# Side-chain edits in a minibinder against ammodytoxin C

A phenylalanine on a loop of ammodytoxin C, a basic phospholipase A2 from Vipera ammodytes ammodytes, lies against the third helix of a 64-residue minibinder. The binder's first helix covers a neighbouring patch rich in leucine. All structures and outcomes described here are predictions from models, and none has been checked by experiment.

Target sequence: SLLEFGMMILGETGKNPLTSYSFYGCYCGVGGKGTPKDATDRCCFVHDCCYGNLPDCSPKTDRYKYHRENGAIVCGKGTSCENRICECDRAAAICFRKNLKTYNYIYRNYPDILCKEESEKC

Starting binder: SELRKFIRLIIEAFKILSADISEREKNRRAGELRRQPAALSPEFAGIFERILRRAAKRYGVRIN

Folding the sequences together gives this model.
Amino acid sequence: SLLEFGMMILGETGKNPLTSYSFYGCYCGVGGKGTPKDATDRCCFVHDCCYGNLPDCSPKTDRYKYHRENGAIVCGKGTSCENRICECDRAAAICFRKNLKTYNYIYRNYPDILCKEESEKC
Amino acid sequence: SELRKFIRLIIEAFKILSADISEREKNRRAGELRRQPAALSPEFAGIFERILRRAAKRYGVRIN
């Protein structure tokens, strides 16, 4: 769920997931169209695509279990949906951590009206 | 934590918007839910409102 994902983001990046990633670029948060603005936004684009592979799952509300082994995220065992949601979220959290060096505060509250280009296909 | 409490309110918003209930009932429940983020902080109320409106648009729900 968003709870696990939010805590996962906080643990990976040290950033508040709501203020830092809820409205970032064209793909981070609710919504997604246009061209991803940067590597961080592309993490969100891929994450949106990952959830798109799970049309019969409820990624925002379905809780899953995970733990950390020496800092690494390890998805626990649950339903097929829960396992697949966890892997989507894990990949995004790792992607955010990898791209913190180029995180751009100008994109943190990006207006969705500026995301008018043709949407990139998954 | 306050962050966890706020995220739970966002999850509740998604549950309301995706539920098999009338648009009128979605609006009633969302109205009740909107009051809770303001109790945490004015900033959280603004973030919650922005998320709620974007989510409502995606579910085809007219809010307010």
């Amino acid at each position: 769920s968003l709870l696990e994902f939010g805590m996962m983001i906080l643990g990976e990046t040290g950033k508040n997931p709501l203020t830092s990633y809820s409205f970032y670029g064209c793909y981070c948060g609710v919504g997604g169209k246009g061209t991803p603005k940067d590597a961080t936004d592309r993490c969100c684009f891929v994450h949106d695509c990952c959830y798109g592979n799970l049309p019969d799952c409820s990624p925002k509300t379905d809780r899953y279990k995970y733990h950390r082994e020496n800092g690494a995220i390890v998805c626990g065992k649950g339903t097929s949906c829960e396992n697949r949601i966890c892997e989507c979220d894990r990949a995004a959290a790792i992607c955010f951590r990898k791209n913190l060096k180029t995180y751009n505060y100008i994109y943190r509250n990006y207006p969705d009206i500026l995301c008018k280009e043709e949407s990139e296909k998954c | 934590s306050e962050l966890r409490k706020f995220i739970r309110l966002i999850i509740e918003a998604f549950k309301i918007l995706s539920a098999d209930i009338s648009e009128r009932e979605k609006n009633r429940r969302a109205g009740e839910l909107r009051r809770q983020p303001a109790a945490l902080s004015p900033e959280f109320a603004g973030i919650f409102e922005r998320i709620l409106r974007r989510a409502a648009k995606r579910y085809g729900v007219r809010i307010n």

Each mutant is built on and compared with the template, the best design up to that point.

## F6L, F14I and R58M

Together, F6L, F14I and R58M are predicted to be neutral, so the template stands. Binder Leu6 keeps the contact with target Leu18, Ile14 trades target Leu2 for Thr61, and Met58 settles against target Val30 and Lys60. Gains and losses may cancel.

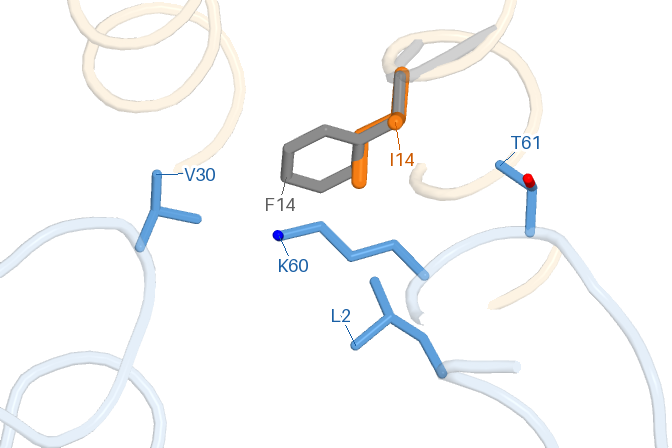
F14I, with the old side chain in gray, the new one in orange, and target Leu2, Val30, Lys60 and Thr61 in blue. In every panel, a dashed line is a polar contact in that particular model; some don't hold up in repeat predictions, and the text doesn't count them.

## I7H, R54N and R58M

The mutant carrying I7H, R54N and R58M is predicted to bind far worse. Binder positions 7 and 11 both lose target Leu2, and the short Asn54 no longer reaches target Phe23. A polar histidine among leucines is a plausible cost, though it is not tested alone.

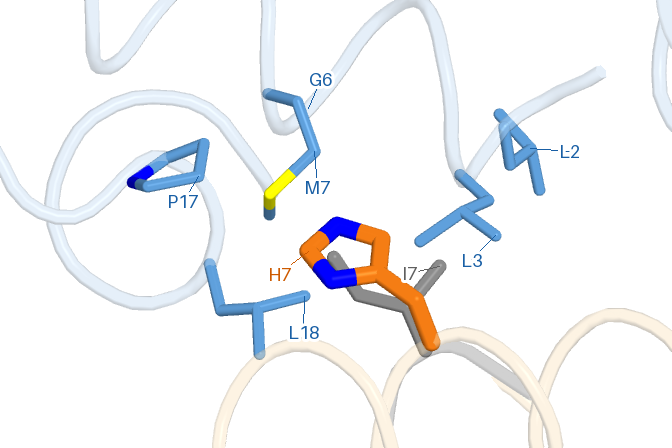
I7H among target Leu2, Leu3, Gly6 and Leu18.

## I10W, R50I and I51V

Combining I10W, R50I and I51V is predicted to be strongly deleterious. In the template, binder Ile10 only grazes target Leu2 and Leu18, while Arg50 and Ile51 rest against target Phe23. The mutant cannot be placed reliably, so crowding by the tryptophan remains a conjecture.

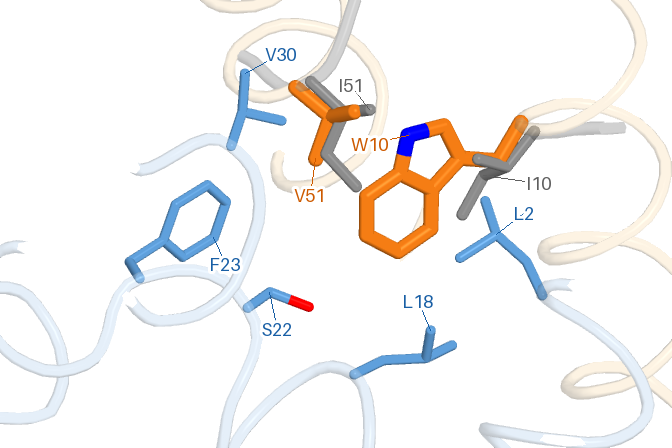
I10W and I51V with target Leu2, Leu18 and Phe23.

## R4F

R4F alone is predicted to bind far worse. Binder Phe4 touches target Leu3 and Met7, as the arginine did, but binder Leu3 loses target Met7, and binder Arg58 approaches the similarly charged target Lys60. The rigid ring may shift how the helix sits.

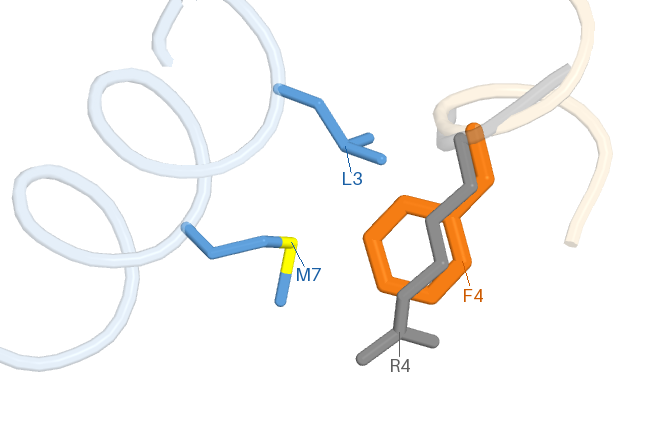
R4F beside target Leu3 and Met7.

## R4P, I7L and R54K

R4P, I7L and R54K are jointly predicted to be beneficial, and this mutant becomes the template. Binder Pro4 keeps only target Met7, and sits near the start of the helix, where proline is usually tolerated. Leu7 exchanges target Leu2 and Leu18 for Gly6 and Met7, plausibly filling the space above the glycine. Lys54 retains target Phe23 and Val30 and adds a salt bridge to Asp112. Any of the three may account for the gain.

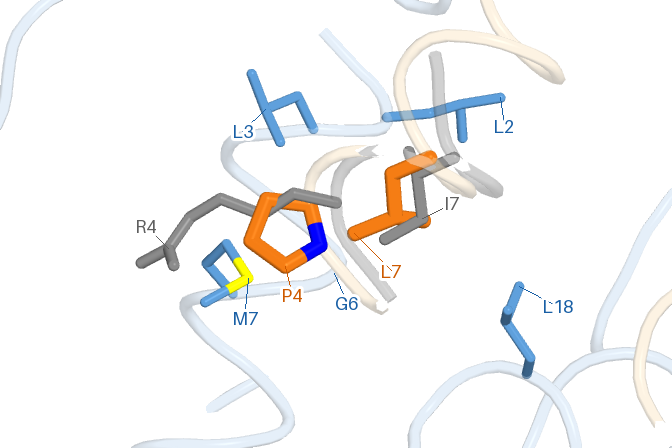
I7L and R4P with target Leu3, Gly6 and Met7.

## L7D, E43L and R58Y

With L7D, E43L and R58Y, predicted binding is far worse. The original binder residues 43 and 58 only skim the target, whereas Leu7 lies against target Leu3, Gly6 and Met7. Burying a carboxylate there is the likeliest problem, but the modelled complex is too uncertain to confirm it.

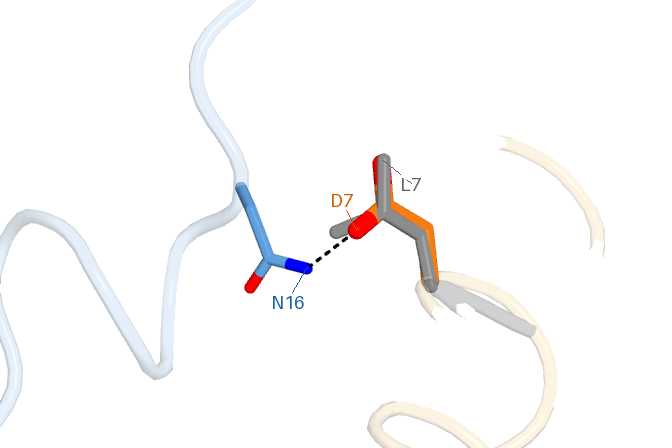
L7D near target Asn16, with the old binder laid onto the new pose.

## R58E

R58E is predicted to be neutral and is not retained. Binder Glu58 makes fuller contact with target Val30 than the arginine did, while binder Ile11 swaps target Leu2 for Ser1. Reversing this peripheral charge seems to offer little by itself.

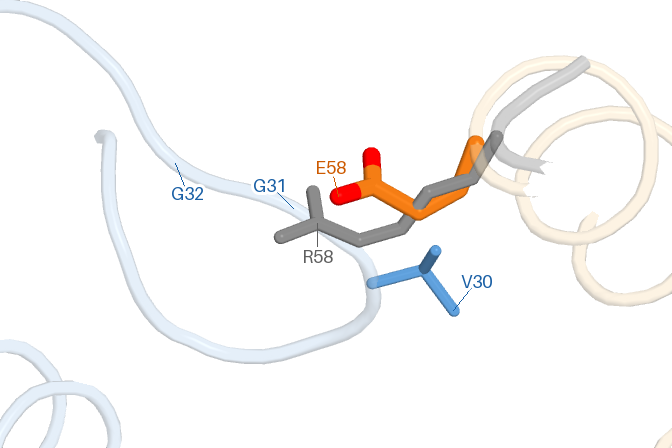
R58E beside target Val30, Gly31 and Gly32.

## L3M, I47L and K54I

A strongly deleterious effect is predicted for L3M, I47L and K54I. Binder Met3 gives up target Met7 and Leu10 for Asn16, and Ile54 cannot pair with target Asp112. Leu47 adds target Leu18, but binder residues 7, 11 and 51 each lose a contact, suggesting that the fit of both helices is disturbed.

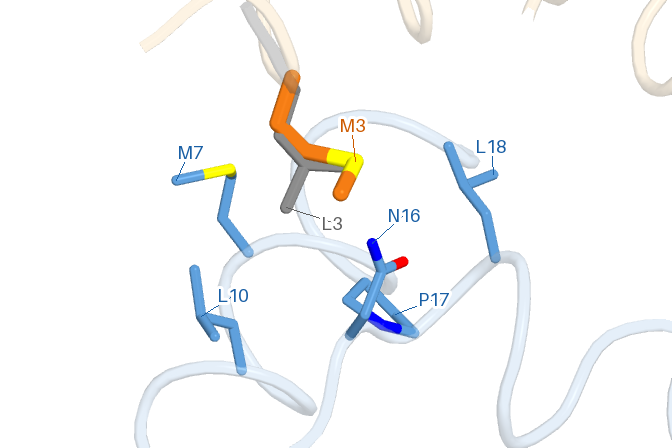
L3M with target Met7, Leu10, Asn16, Pro17 and Leu18.

## R50A

The single edit R50A is predicted to be strongly deleterious. Binder Ala50 still touches target Phe23, but the template's hydrogen bond to target Asn109 is gone, as is the contact of binder Ile11 with target Leu2. Arginine probably serves twice, covering the ring with its long stem and bonding through its tip.

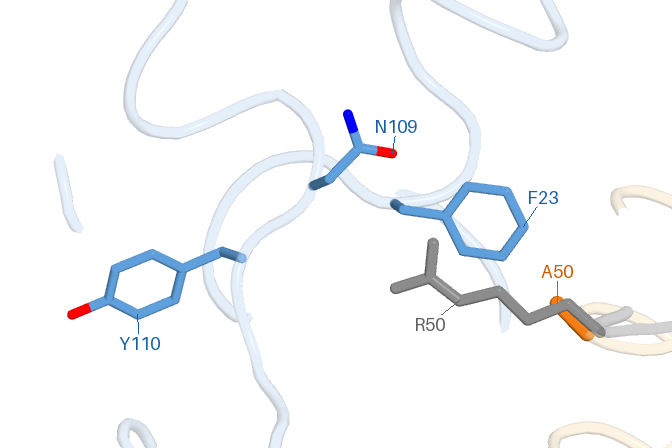
R50A with target Phe23, Asn109 and Tyr110.

## P4E, R8K and I47A

The P4E, R8K and I47A mutant is predicted to bind worse. Binder Glu4 adds target Leu3, Lys8 keeps a positive charge near target Arg63, and Ala47 touches target Leu18 instead of Phe23. Binder Leu3, Leu7 and Ile11 also shed contacts, so looser nonpolar packing may explain the decline.

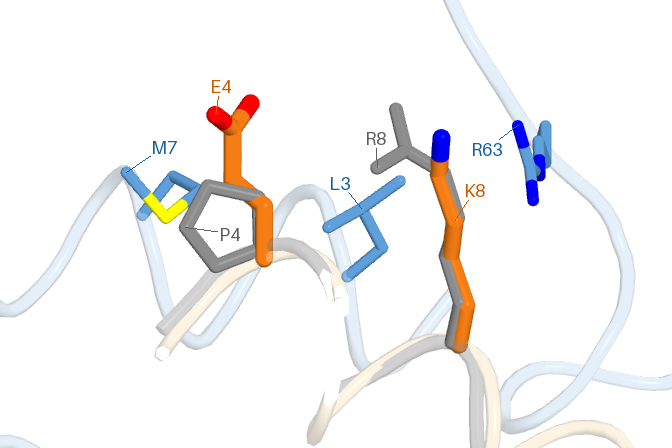
P4E and R8K with target Leu3, Met7 and Arg63.

## I11H, E43N and K54Y

I11H, E43N and K54Y give a mutant predicted to bind far worse. The edits replace binder Ile11, which meets target Leu2, Leu3 and Thr61, and remove the lysine paired with target Asp112. Histidine may suit the leucines poorly, but no trustworthy arrangement emerges to show this.

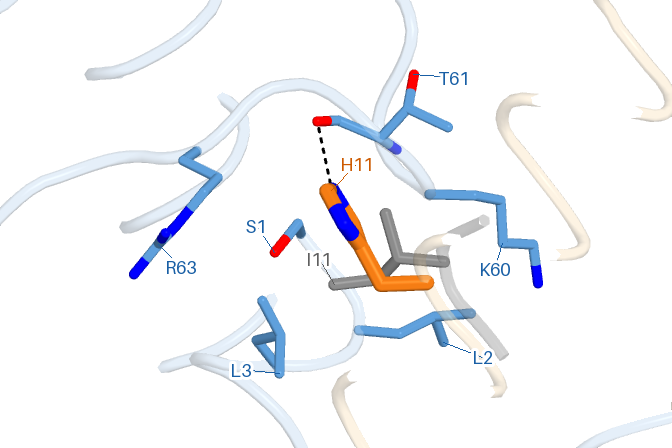
I11H among target Leu2, Leu3 and Thr61.

## L7Y, K15L and R50W

The set L7Y, K15L and R50W is predicted to be strongly deleterious. The binder's placement is uncertain, leaving only the old contacts as a guide. Tyr7 may be too large for the space over target Gly6, Leu15 replaces a lysine that touched target Thr61, and Trp50 is unlikely to reproduce the bond to target Asn109.

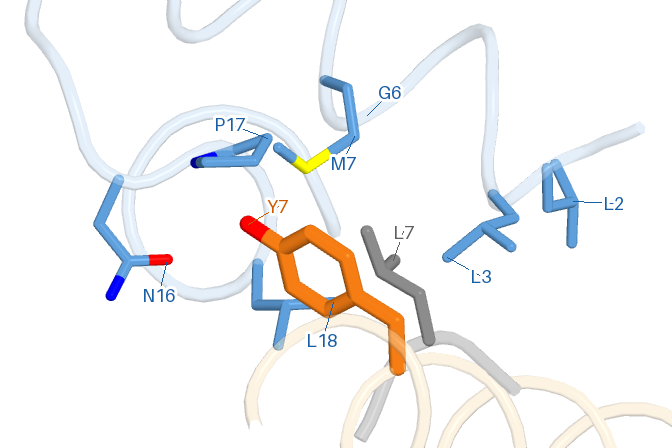
L7Y with target Leu3, Gly6, Met7 and Leu18.

## R8E, I11V and R58E

The mutant with R8E, I11V and R58E is predicted to bind better, and all three edits enter the template. Binder Glu8 still touches target Leu3 but removes a positive charge near target Arg63. Val11 keeps the partners of the isoleucine, and Glu58 meets target Val30 and hydrogen-bonds to the backbone of Gly31. Since R58E alone is neutral, the gain probably involves charge relief at position 8, the smaller side chain at 11, or both.

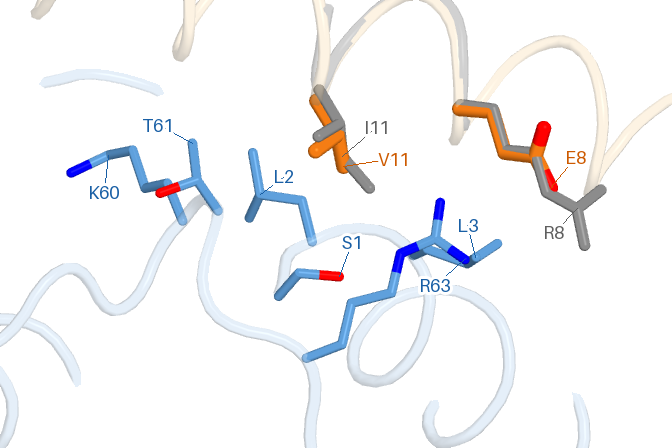
I11V and R8E with target Leu2, Leu3, Thr61 and Arg63.

## F6Q

F6Q is predicted to be beneficial and is carried forward. Binder Gln6 touches target Leu18, as the phenylalanine did, and binder Ile10 and Phe44 now reach that leucine too. Removing the ring may let them close in, although the Ile10 contact also appears in the neutral mutant containing F6L.

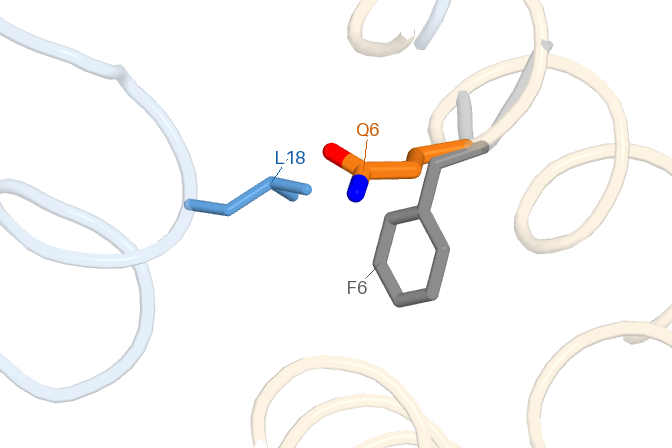
F6Q beside target Leu18.

## I51Y

Predicted binding is about the same with I51Y, and the template keeps its isoleucine. Binder Tyr51 retains target Phe23, adds Val30 and hydrogen-bonds to Ser22, while binder Glu58 forms a salt bridge with target Lys60. The contacts do not explain why no gain follows.

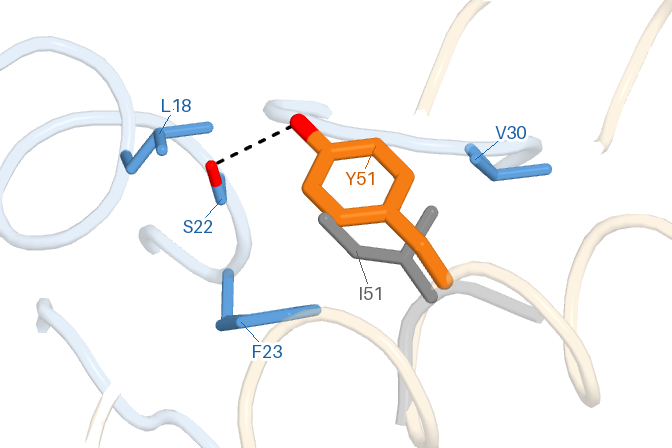
I51Y with target Leu18, Ser22, Phe23 and Val30.

## K54I

On its own, K54I is predicted to be neutral, and the lysine stays. Binder Ile54 holds target Val30 but loses Phe23 and the Asp112 salt bridge, while binder Glu58 bonds to the backbone of target Gly31. The bridge therefore appears dispensable here, which points toward L3M or I47L in the earlier mutant containing K54I.

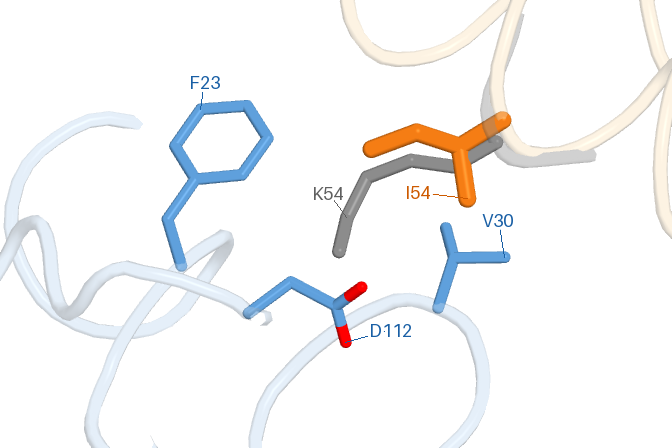
K54I with target Phe23, Val30 and Asp112.

## R4P, F6Q, I7L, R8E, I11V, R54K and R58E combined

The best design overall is the template reached with F6Q, which is predicted to bind far better than the start and has a confidently modelled interface.

Final binder: SELPKQLELIVEAFKILSADISEREKNRRAGELRRQPAALSPEFAGIFERILRKAAKEYGVRIN

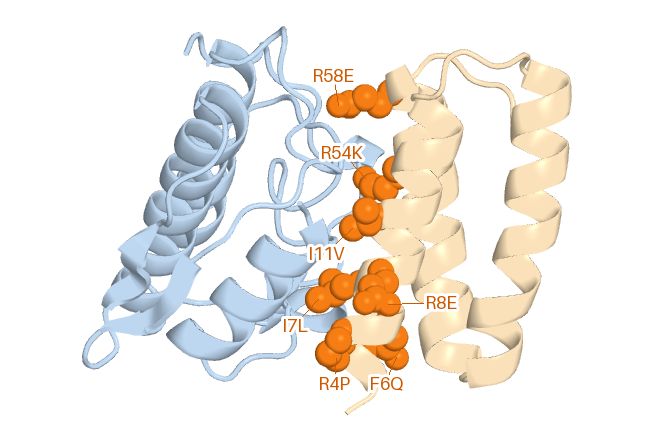
The final complex, with the target in pale blue, the binder in pale orange, and side chains that differ from the start as orange spheres.

On the binder's first helix, the predictions favor moderately sized aliphatic side chains: Leu3, Leu7, Ile10 and Val11 cover target Leu2, Leu3, Gly6, Met7 and Leu18. Around them, glutamine is preferred to phenylalanine at position 6, while Pro4 and Glu8 are favored as parts of combined edits.

On the third helix, the predictions favor keeping Ile47 and Arg50 against target Phe23, with the arginine also reaching target Asn109. Binder positions 51, 54 and 58 are more permissive, accepting tyrosine, isoleucine and glutamate respectively with little change.

The clearest things to avoid are phenylalanine at binder position 4 and alanine at 50. Polar or aromatic replacements at 7, 10 and 11 also look unfavorable, although that evidence comes only from mutants with several edits.